The target is a plasmid stability protein-like protein from Rickettsiaceae.

Target sequence: MKYLLDTNVVSEIQKKKSNSQVAAWFSIIHSSQLYLSCITIGEIRKGISKLAKKDKIASLKLEKWLERIIIDYNERILNIDKEICEEWGELMSIDSTNAIDALIAAQAKQSNMILVTRNIKHYNMFNIKIFDPFN

Starting nanobody, numbered sequentially rather than by an antibody scheme: QLQLVESGGGLVQAGGSLRLSCTASGRVYIMGWFRQGPGKEREFVALIRFDDGPAYYADSVKGRFTISRDNAKNTLYLQMNSLKSEDTAVYYCAAFAEDSSPLIFLFYWGKGTRVTVSS

Here is the predicted structure of the unmutated complex.
């Protein structure tokens, strides 16, 4: 089985003292089964840029973390191509409230992956496989 | 819904052994054990993948506990050896499985079985 991690799950796994249930699940999953959206890279970069205005030293630590993520996931970072855009249009016809959530859902659906997220309510209208590792 | 039925808990002297079992009512992908000691948060003990059998253990139980599976019986085992008073806890069976509908994947939890290690 292949898993698409959302940004919140990636951040939880990074913590020194993460939720023990999440940490245990992550420990038994092979790294080859774990995928990220390219949108997650953008969301992390947004956080780094905002933090740099307040705490430059902390932002440099997040910079190193993002560099490590890009190296470790590499080809397991899902791009957005025209096939993803077609699926996105279909999902937006169902619910257009959050276009970014629909785009992530389109990536999960096209790749037949389980979306790993804390926010089941944001995705359950899209008829995709979902796992909340915090429950 | 997937159901998990634990057994094998009890009272044992320090240095002794116990074997826990957990039977699942449906298809599971991962199973394992967590425990909750008095006044403590639930902590990880062991997990095993039900397809190819890799196991993962908490450092506190490594070398003393062995997790295993019987796919024909859909049953998980925990062999606990060299038990210490700090192993006293309620032991919970856990399974990662698909919900019947919709397309939701969950951790399911058993009701727990009590293990008491006396000195």
């Amino acid at each position: 089985m292949k898993y698409l991690l959302d940004t919140n799950v990636v951040s939880e796994i990074q913590k020194k003292k993460s939720n023990s249930q999440v940490a245990a699940w992550f420990s038994i999953i092979h790294s080859s089964q774990l995928y990220l959206s390219c949108i997650t890279i953008g969301e992390i970069r947004k956080g780094i840029s905002k933090l740099a205005k307040k705490d430059k030293i902390a932002s440099l630590k997040l910079e190193k973390w993002l560099e490590r993520i890009i190296i470790d996931y590499n080809e397991r970072i899902l791009n957005i191509d025209k096939e993803i855009c077609e699926e996105w249009g279909e999902l937006m016809s169902i619910d257009s409230t959050n276009a970014i959530d629909a785009l992530i859902a389109a990536q999960a659906k096209q790749s037949n992956m389980i979306l790993v997220t804390r926010n089941i309510k944001h995705y359950n209208m899209f008829n995709i496989k979902i796992f909340d590792p915090f429950n | 819904q997937l159901q998990l039925v634990e057994s094998g808990g009890g009272l044992v002297q320090a240095g002794g052994s116990l074997r826990l079992s957990c039977t699942a009512s449906g298809r599971v992908y991962i199973m394992g054990w967590f425990r909750q000691g008095p006044g403590k948060e639930r902590e990880f003990v062991a997990l095993i993948r039900f397809d190819d059998g890799p196991a993962y253990y908490a450092d506190s139980v490594k070398g003393r506990f062995t997790i295993s599976r019987d796919n024909a019986k859909n049953t998980l085992y925990l062999q606990m050896n060299s038990l210490k008073s700090e192993d006293t806890a309620v032991y919970y069976c856990a399974a990662f499985a698909e919900d019947s509908s919709p397309l939701i994947f969950l951790f399911y939890w058993g009701k727990g079985t009590r293990v008491t290690v006396s000195s």

All structures and outcomes here are computed predictions, and none has been measured.

Does the binder mutation F96N confer improved recognition of the target?

Prediction: No, recognition worsens sharply, and the starting design remains the parent sequence. Binder Phe96 rests against target Met1, Tyr3 and Phe131, whereas the variant cannot be placed reliably on the target. A small, polar asparagine probably suits this hydrophobic patch poorly.

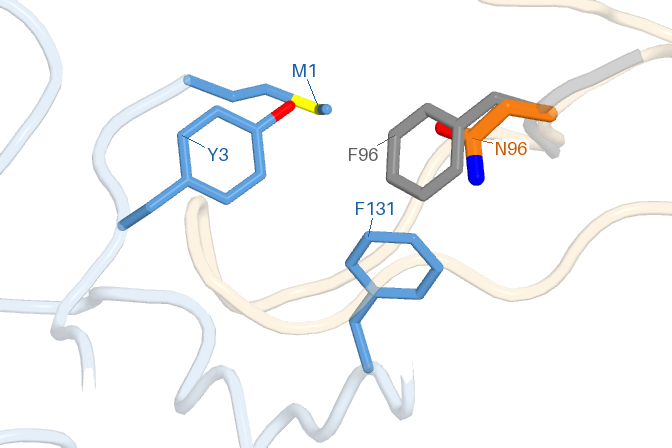
F96N overlaid on the parent's pose beside target Met1, Tyr3 and Phe131, with the old side chain gray, the new one orange and target residues blue. Each close-up shows one of several predicted models, with close polar atoms joined by dashes; the text counts only contacts that most of the models share.

Consider R49G/F105E. Does it raise, lower, or preserve binding?

Prediction: It lowers binding greatly. In the parent, binder Arg49 contacts target Ile28 and hydrogen-bonds to His30. Binder Phe105 lies against target Met1, Ile114, Lys129 and Phe131, with a backbone hydrogen bond to Ile130. The variant has no dependable pose. Removing the arginine side chain and putting a charge in a largely nonpolar site could both hurt, but their effects cannot be separated.

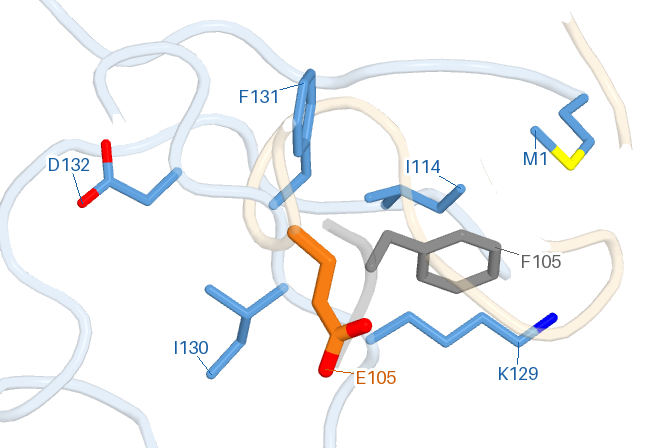
F105E overlaid on the parent's pose, near target Met1, Ile114 and Lys129 through Asp132.

Is binding increased, decreased, or unchanged by L106K?

Prediction: Greatly increased, and this variant becomes the parent sequence. Leucine and lysine at binder position 106 both only graze target Phe131, so the contacts do not explain the gain. Lysine may be better suited to a position that makes so little contact.

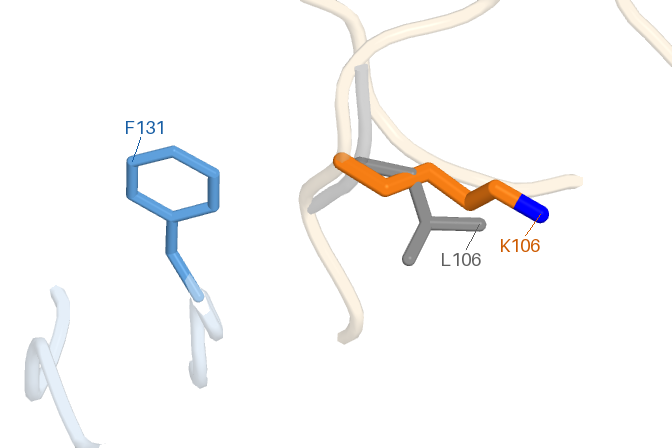
L106K beside target Phe131.

Does F105I improve recognition of the target?

Prediction: No, recognition worsens. Isoleucine keeps the current parent's contacts with target Ile114, Lys129 and Phe131, along with the backbone bond to Ile130. However, binder Phe96 loses target Met1, and binder Leu103 loses target Lys129. The smaller, branched side chain may support the surrounding packing less well than a ring.

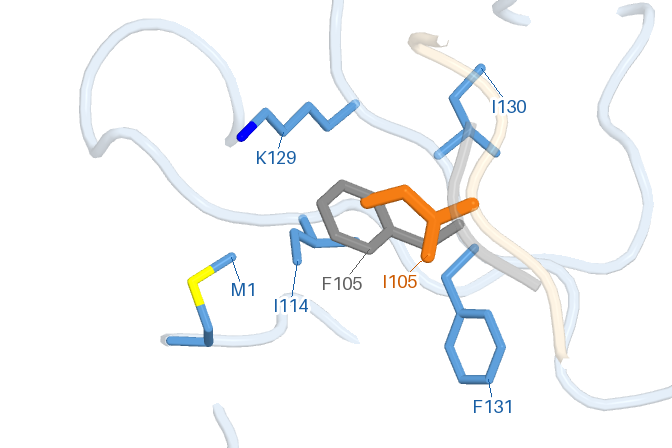
F105I among target Met1, Ile114, Lys129, Ile130 and Phe131.

Consider I30V. Does it raise, lower, or preserve binding?

Prediction: It lowers binding. Valine still touches target Ile28, and binder Phe96 gains target Ile114, but binder Phe44 and Leu47 lose target Ala24, and binder Arg49 no longer rests against target Ile28. Removing one carbon seems to loosen the fit along this target helix.

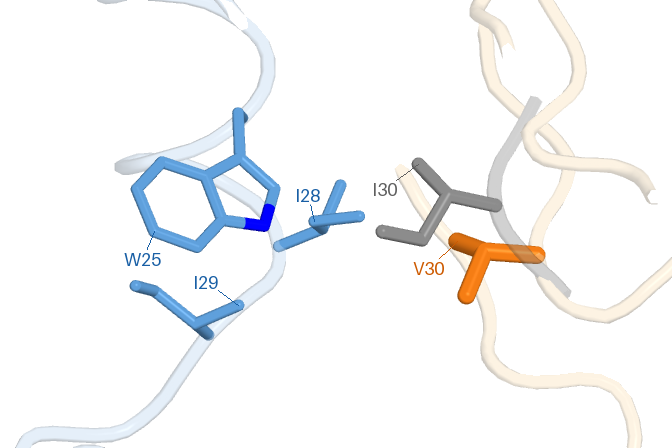
I30V near target Trp25, Ile28 and Ile29.

Is binding increased, decreased, or unchanged by P54L?

Prediction: Essentially unchanged, so the parent sequence is kept. Proline and leucine each only brush target Ile28, which suggests that extra hydrophobic bulk finds little to engage here.

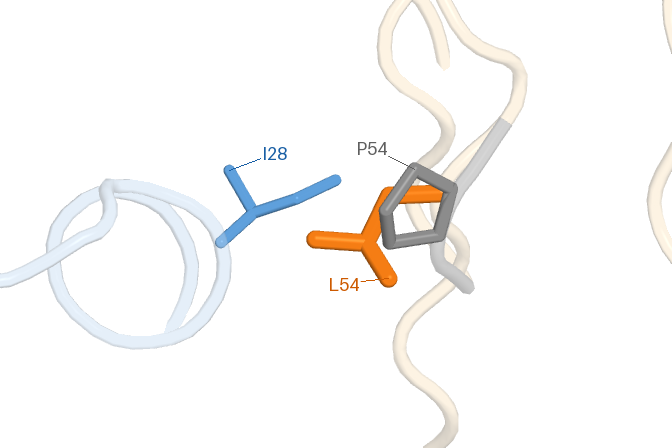
P54L beside target Ile28.

Does F107S confer improved recognition?

Prediction: No, recognition worsens. Binder Phe107 nestles against target Gln21, Trp25 and Phe131. Serine makes only glancing contact with target Gln21, Phe131 and Asn135, and is probably too small to cover this aromatic surface.

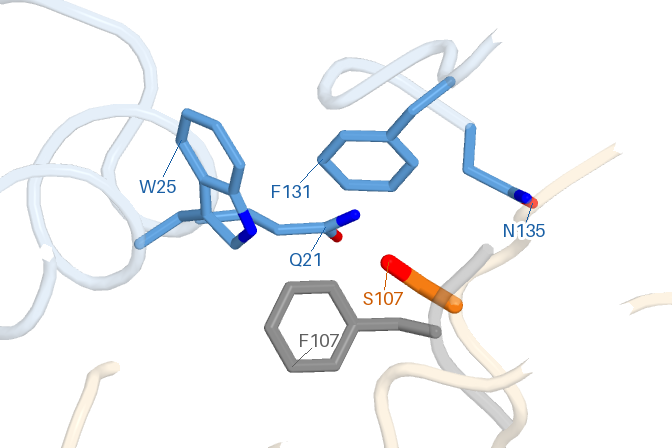
F107S with target Gln21, Trp25, Phe131 and Asn135.

Consider R49Y/F105Y. Does it raise, lower, or preserve binding?

Prediction: It roughly preserves binding, and neither mutation is carried forward. Binder Tyr105 keeps the contacts of phenylalanine, as might be expected of a similar ring. Binder Tyr49 trades arginine's packing and hydrogen bond at target Ile28 for a hydrogen bond to target Gln33. Nearby, target Ile28 gains binder Phe34 and Phe44 but loses Ile30, while target Ala24 loses binder Phe44 and Leu47. These changes may offset one another.

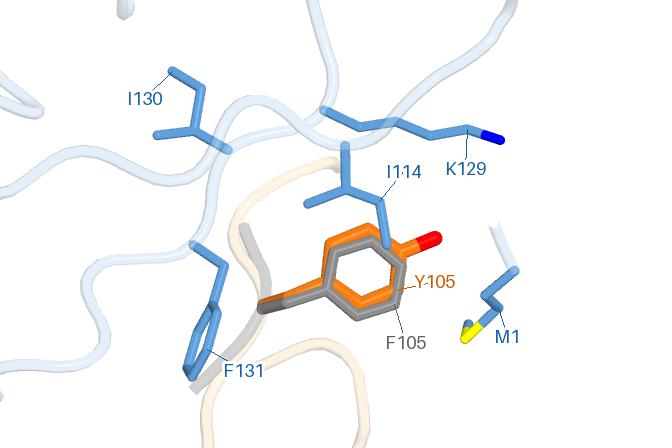
F105Y among target Met1, Ile114, Lys129, Ile130 and Phe131.

Is binding increased, decreased, or unchanged by P54S/E98A?

Prediction: Increased, and both mutations join L106K in the parent sequence. Binder Ser54 lightly touches target His30 as well as Ile28, while binder position 98 has no stable target contact before or after. Altered loop flexibility or the loss of a negative charge might help, but the contacts offer little explanation, and neither mutation can be credited alone.

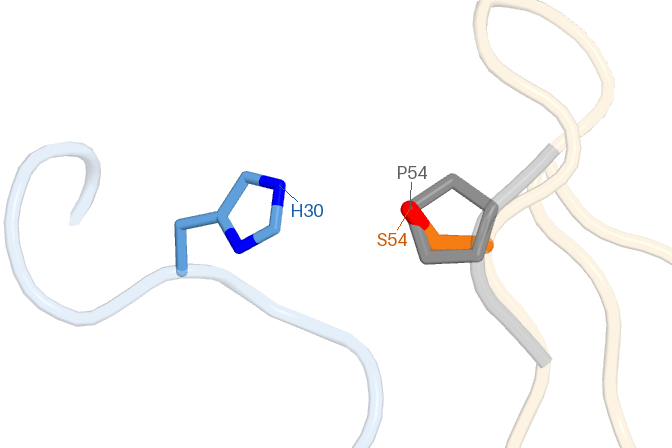
P54S beside target His30.

Does R49Y on its own improve recognition?

Prediction: No, recognition worsens. In this parent, binder Arg49 lies against target Ile28 and His30 and hydrogen-bonds to both Gln33 and the Ile28 backbone. Tyrosine retains only the Gln33 bond. The binder also shifts, with its Phe44 and Leu47 leaving target Ala24 and its Phe34 moving from target Gln21 to Ala24 and Ile28. Arginine's reach and multiple hydrogen-bond donors seem to fit better here, although the neutral result for R49Y/F105Y suggests that the cost depends on the surrounding sequence.

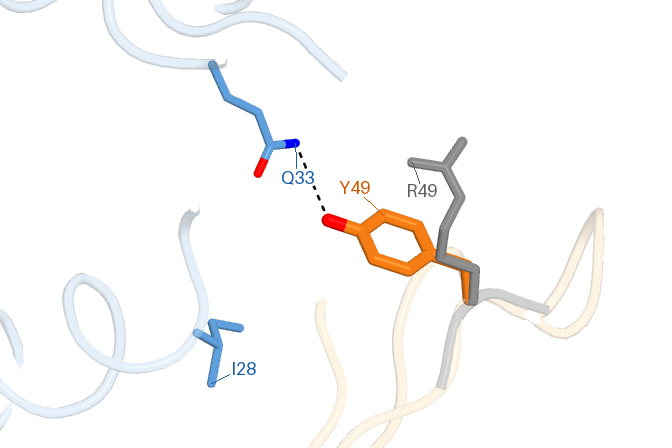
R49Y near target Ile28 and Gln33, with the parent overlaid on the variant's pose.

Consider F105I again, now in the parent carrying P54S/E98A. Does it raise, lower, or preserve binding?

Prediction: It lowers binding greatly. Isoleucine holds on to target Ile114 and the backbone bond to Ile130, but gives up phenylalanine's contacts with target Met1, Lys129 and Phe131. This wider loss may explain why the penalty is heavier than before.

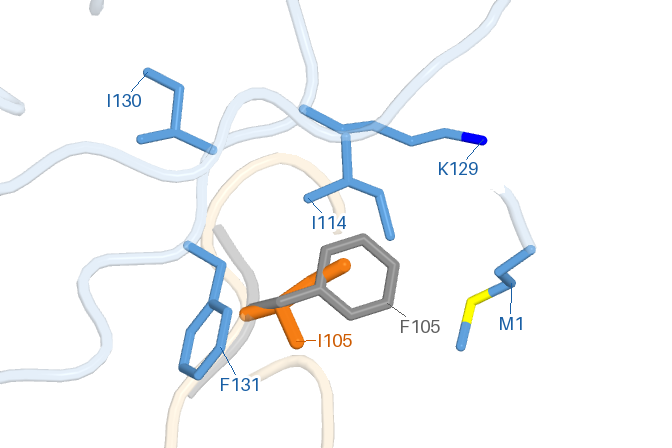
F105I with target Met1, Ile114, Lys129, Ile130 and Phe131.

Is binding increased, decreased, or unchanged by L47Y?

Prediction: About unchanged, and the parent sequence stays. Binder Leu47 touches target Ala24 and Ile28, while tyrosine keeps only Ile28. In the shifted pose, binder Phe44 loses target Ala24 and binder Arg49 loses its bond to the target backbone. Binder Phe34 exchanges target Gln21 for Ala24, Ser27 and Ile28, which may compensate.

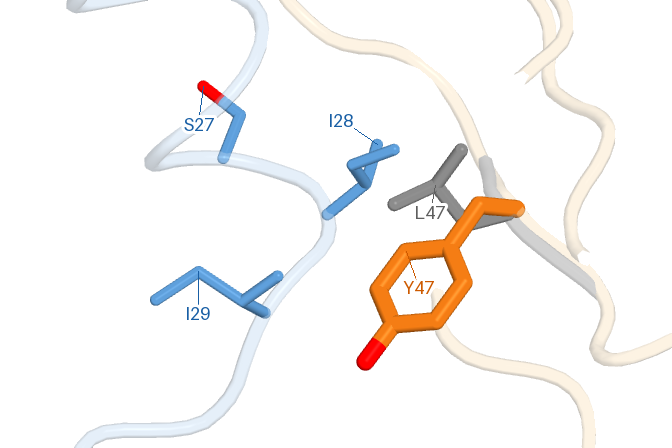
L47Y near target Ser27, Ile28 and Ile29, with the parent overlaid on the variant's pose.

Does F105V confer improved recognition?

Prediction: No, recognition worsens. Valine keeps the backbone bond and contacts target Ile114, Lys129, Ile130 and Phe131, but does not reach Met1. Binder Phe107 also loses target Phe131, and binder Arg49 loses its bond to target Ile28. New contacts, including a hydrogen bond from binder Tyr29 to target Lys129, apparently cannot make up for the missing ring.

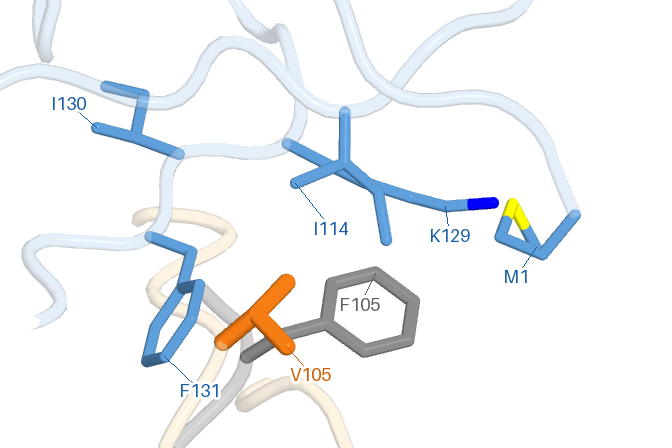
F105V among target Met1, Ile114, Lys129, Ile130 and Phe131.

Consider S101T. Does it raise, lower, or preserve binding?

Prediction: It raises binding, and the variant becomes the parent sequence. Neither residue at binder position 101 touches the target consistently, so the contacts leave the gain unexplained. Threonine's branching might steady the loop that presents binder Leu103 and Phe105.

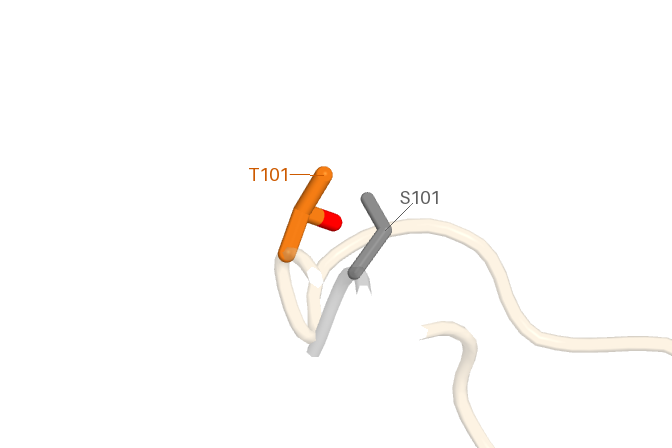
S101T, with no target residue close enough to be drawn.

Is binding increased, decreased, or unchanged by S54N/F107H?

Prediction: Greatly decreased. Like serine, binder Asn54 only skims target Ile28 and His30, and binder His107 keeps phenylalanine's contacts with target Gln21, Trp25 and Phe131. Binder Arg49 loses target His30, while binder Phe96 and Trp109 gain target Trp25 and Gln21, respectively. These modest changes hardly explain so large a drop. Histidine may be too polar for the patch, but neither mutation is isolated.

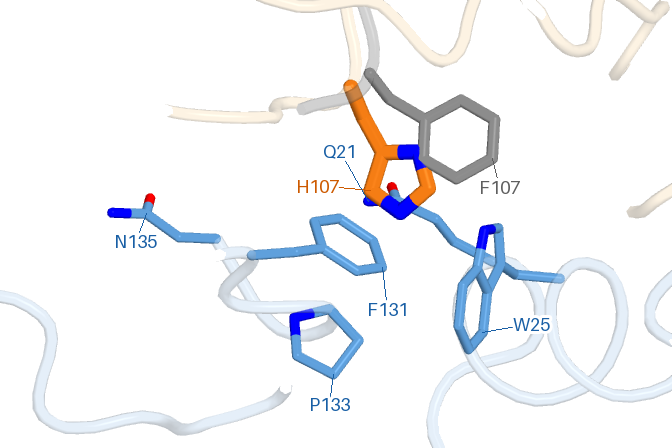
F107H with target Gln21, Trp25, Phe131, Pro133 and Asn135.

The best design overall carries P54S/E98A/S101T/L106K. It has a confidently modelled interface and is predicted to bind far better than the starting nanobody.

Final sequence: QLQLVESGGGLVQAGGSLRLSCTASGRVYIMGWFRQGPGKEREFVALIRFDDGSAYYADSVKGRFTISRDNAKNTLYLQMNSLKSEDTAVYYCAAFAADSTPLIFKFYWGKGTRVTVSS

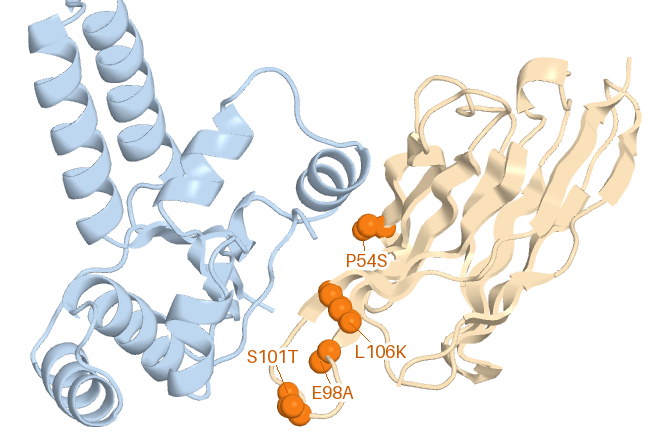
The final complex, with the target pale blue, the binder pale orange and side chains that differ from the start shown as orange spheres.

Against this target, the predictions favor aromatic side chains at binder positions 96, 105 and 107, covering the hydrophobic surface formed by target Met1, Tyr3, Trp25, Ile114 and Phe131. Phenylalanine serves at all three, and tyrosine appears tolerable at 105, though it is seen only alongside R49Y. Next to these rings, binder Leu103 and Phe105 form backbone hydrogen bonds with target Ile130.

Along the target helix bearing Ala24 and Ile28, the favored binder offers nonpolar Ile30, Phe44 and Leu47, with tyrosine tolerated at 47. Its Arg49 adds hydrogen bonds to target Gln33 and the Ile28 backbone. The predicted gains come from binder positions with little or no contact: Lys106, Thr101, and Ser54 together with Ala98. The predictions favor varying such peripheral sites while avoiding a shorter side chain at 30, the loss of Arg49, and small, aliphatic or strongly polar replacements for the three central phenylalanines.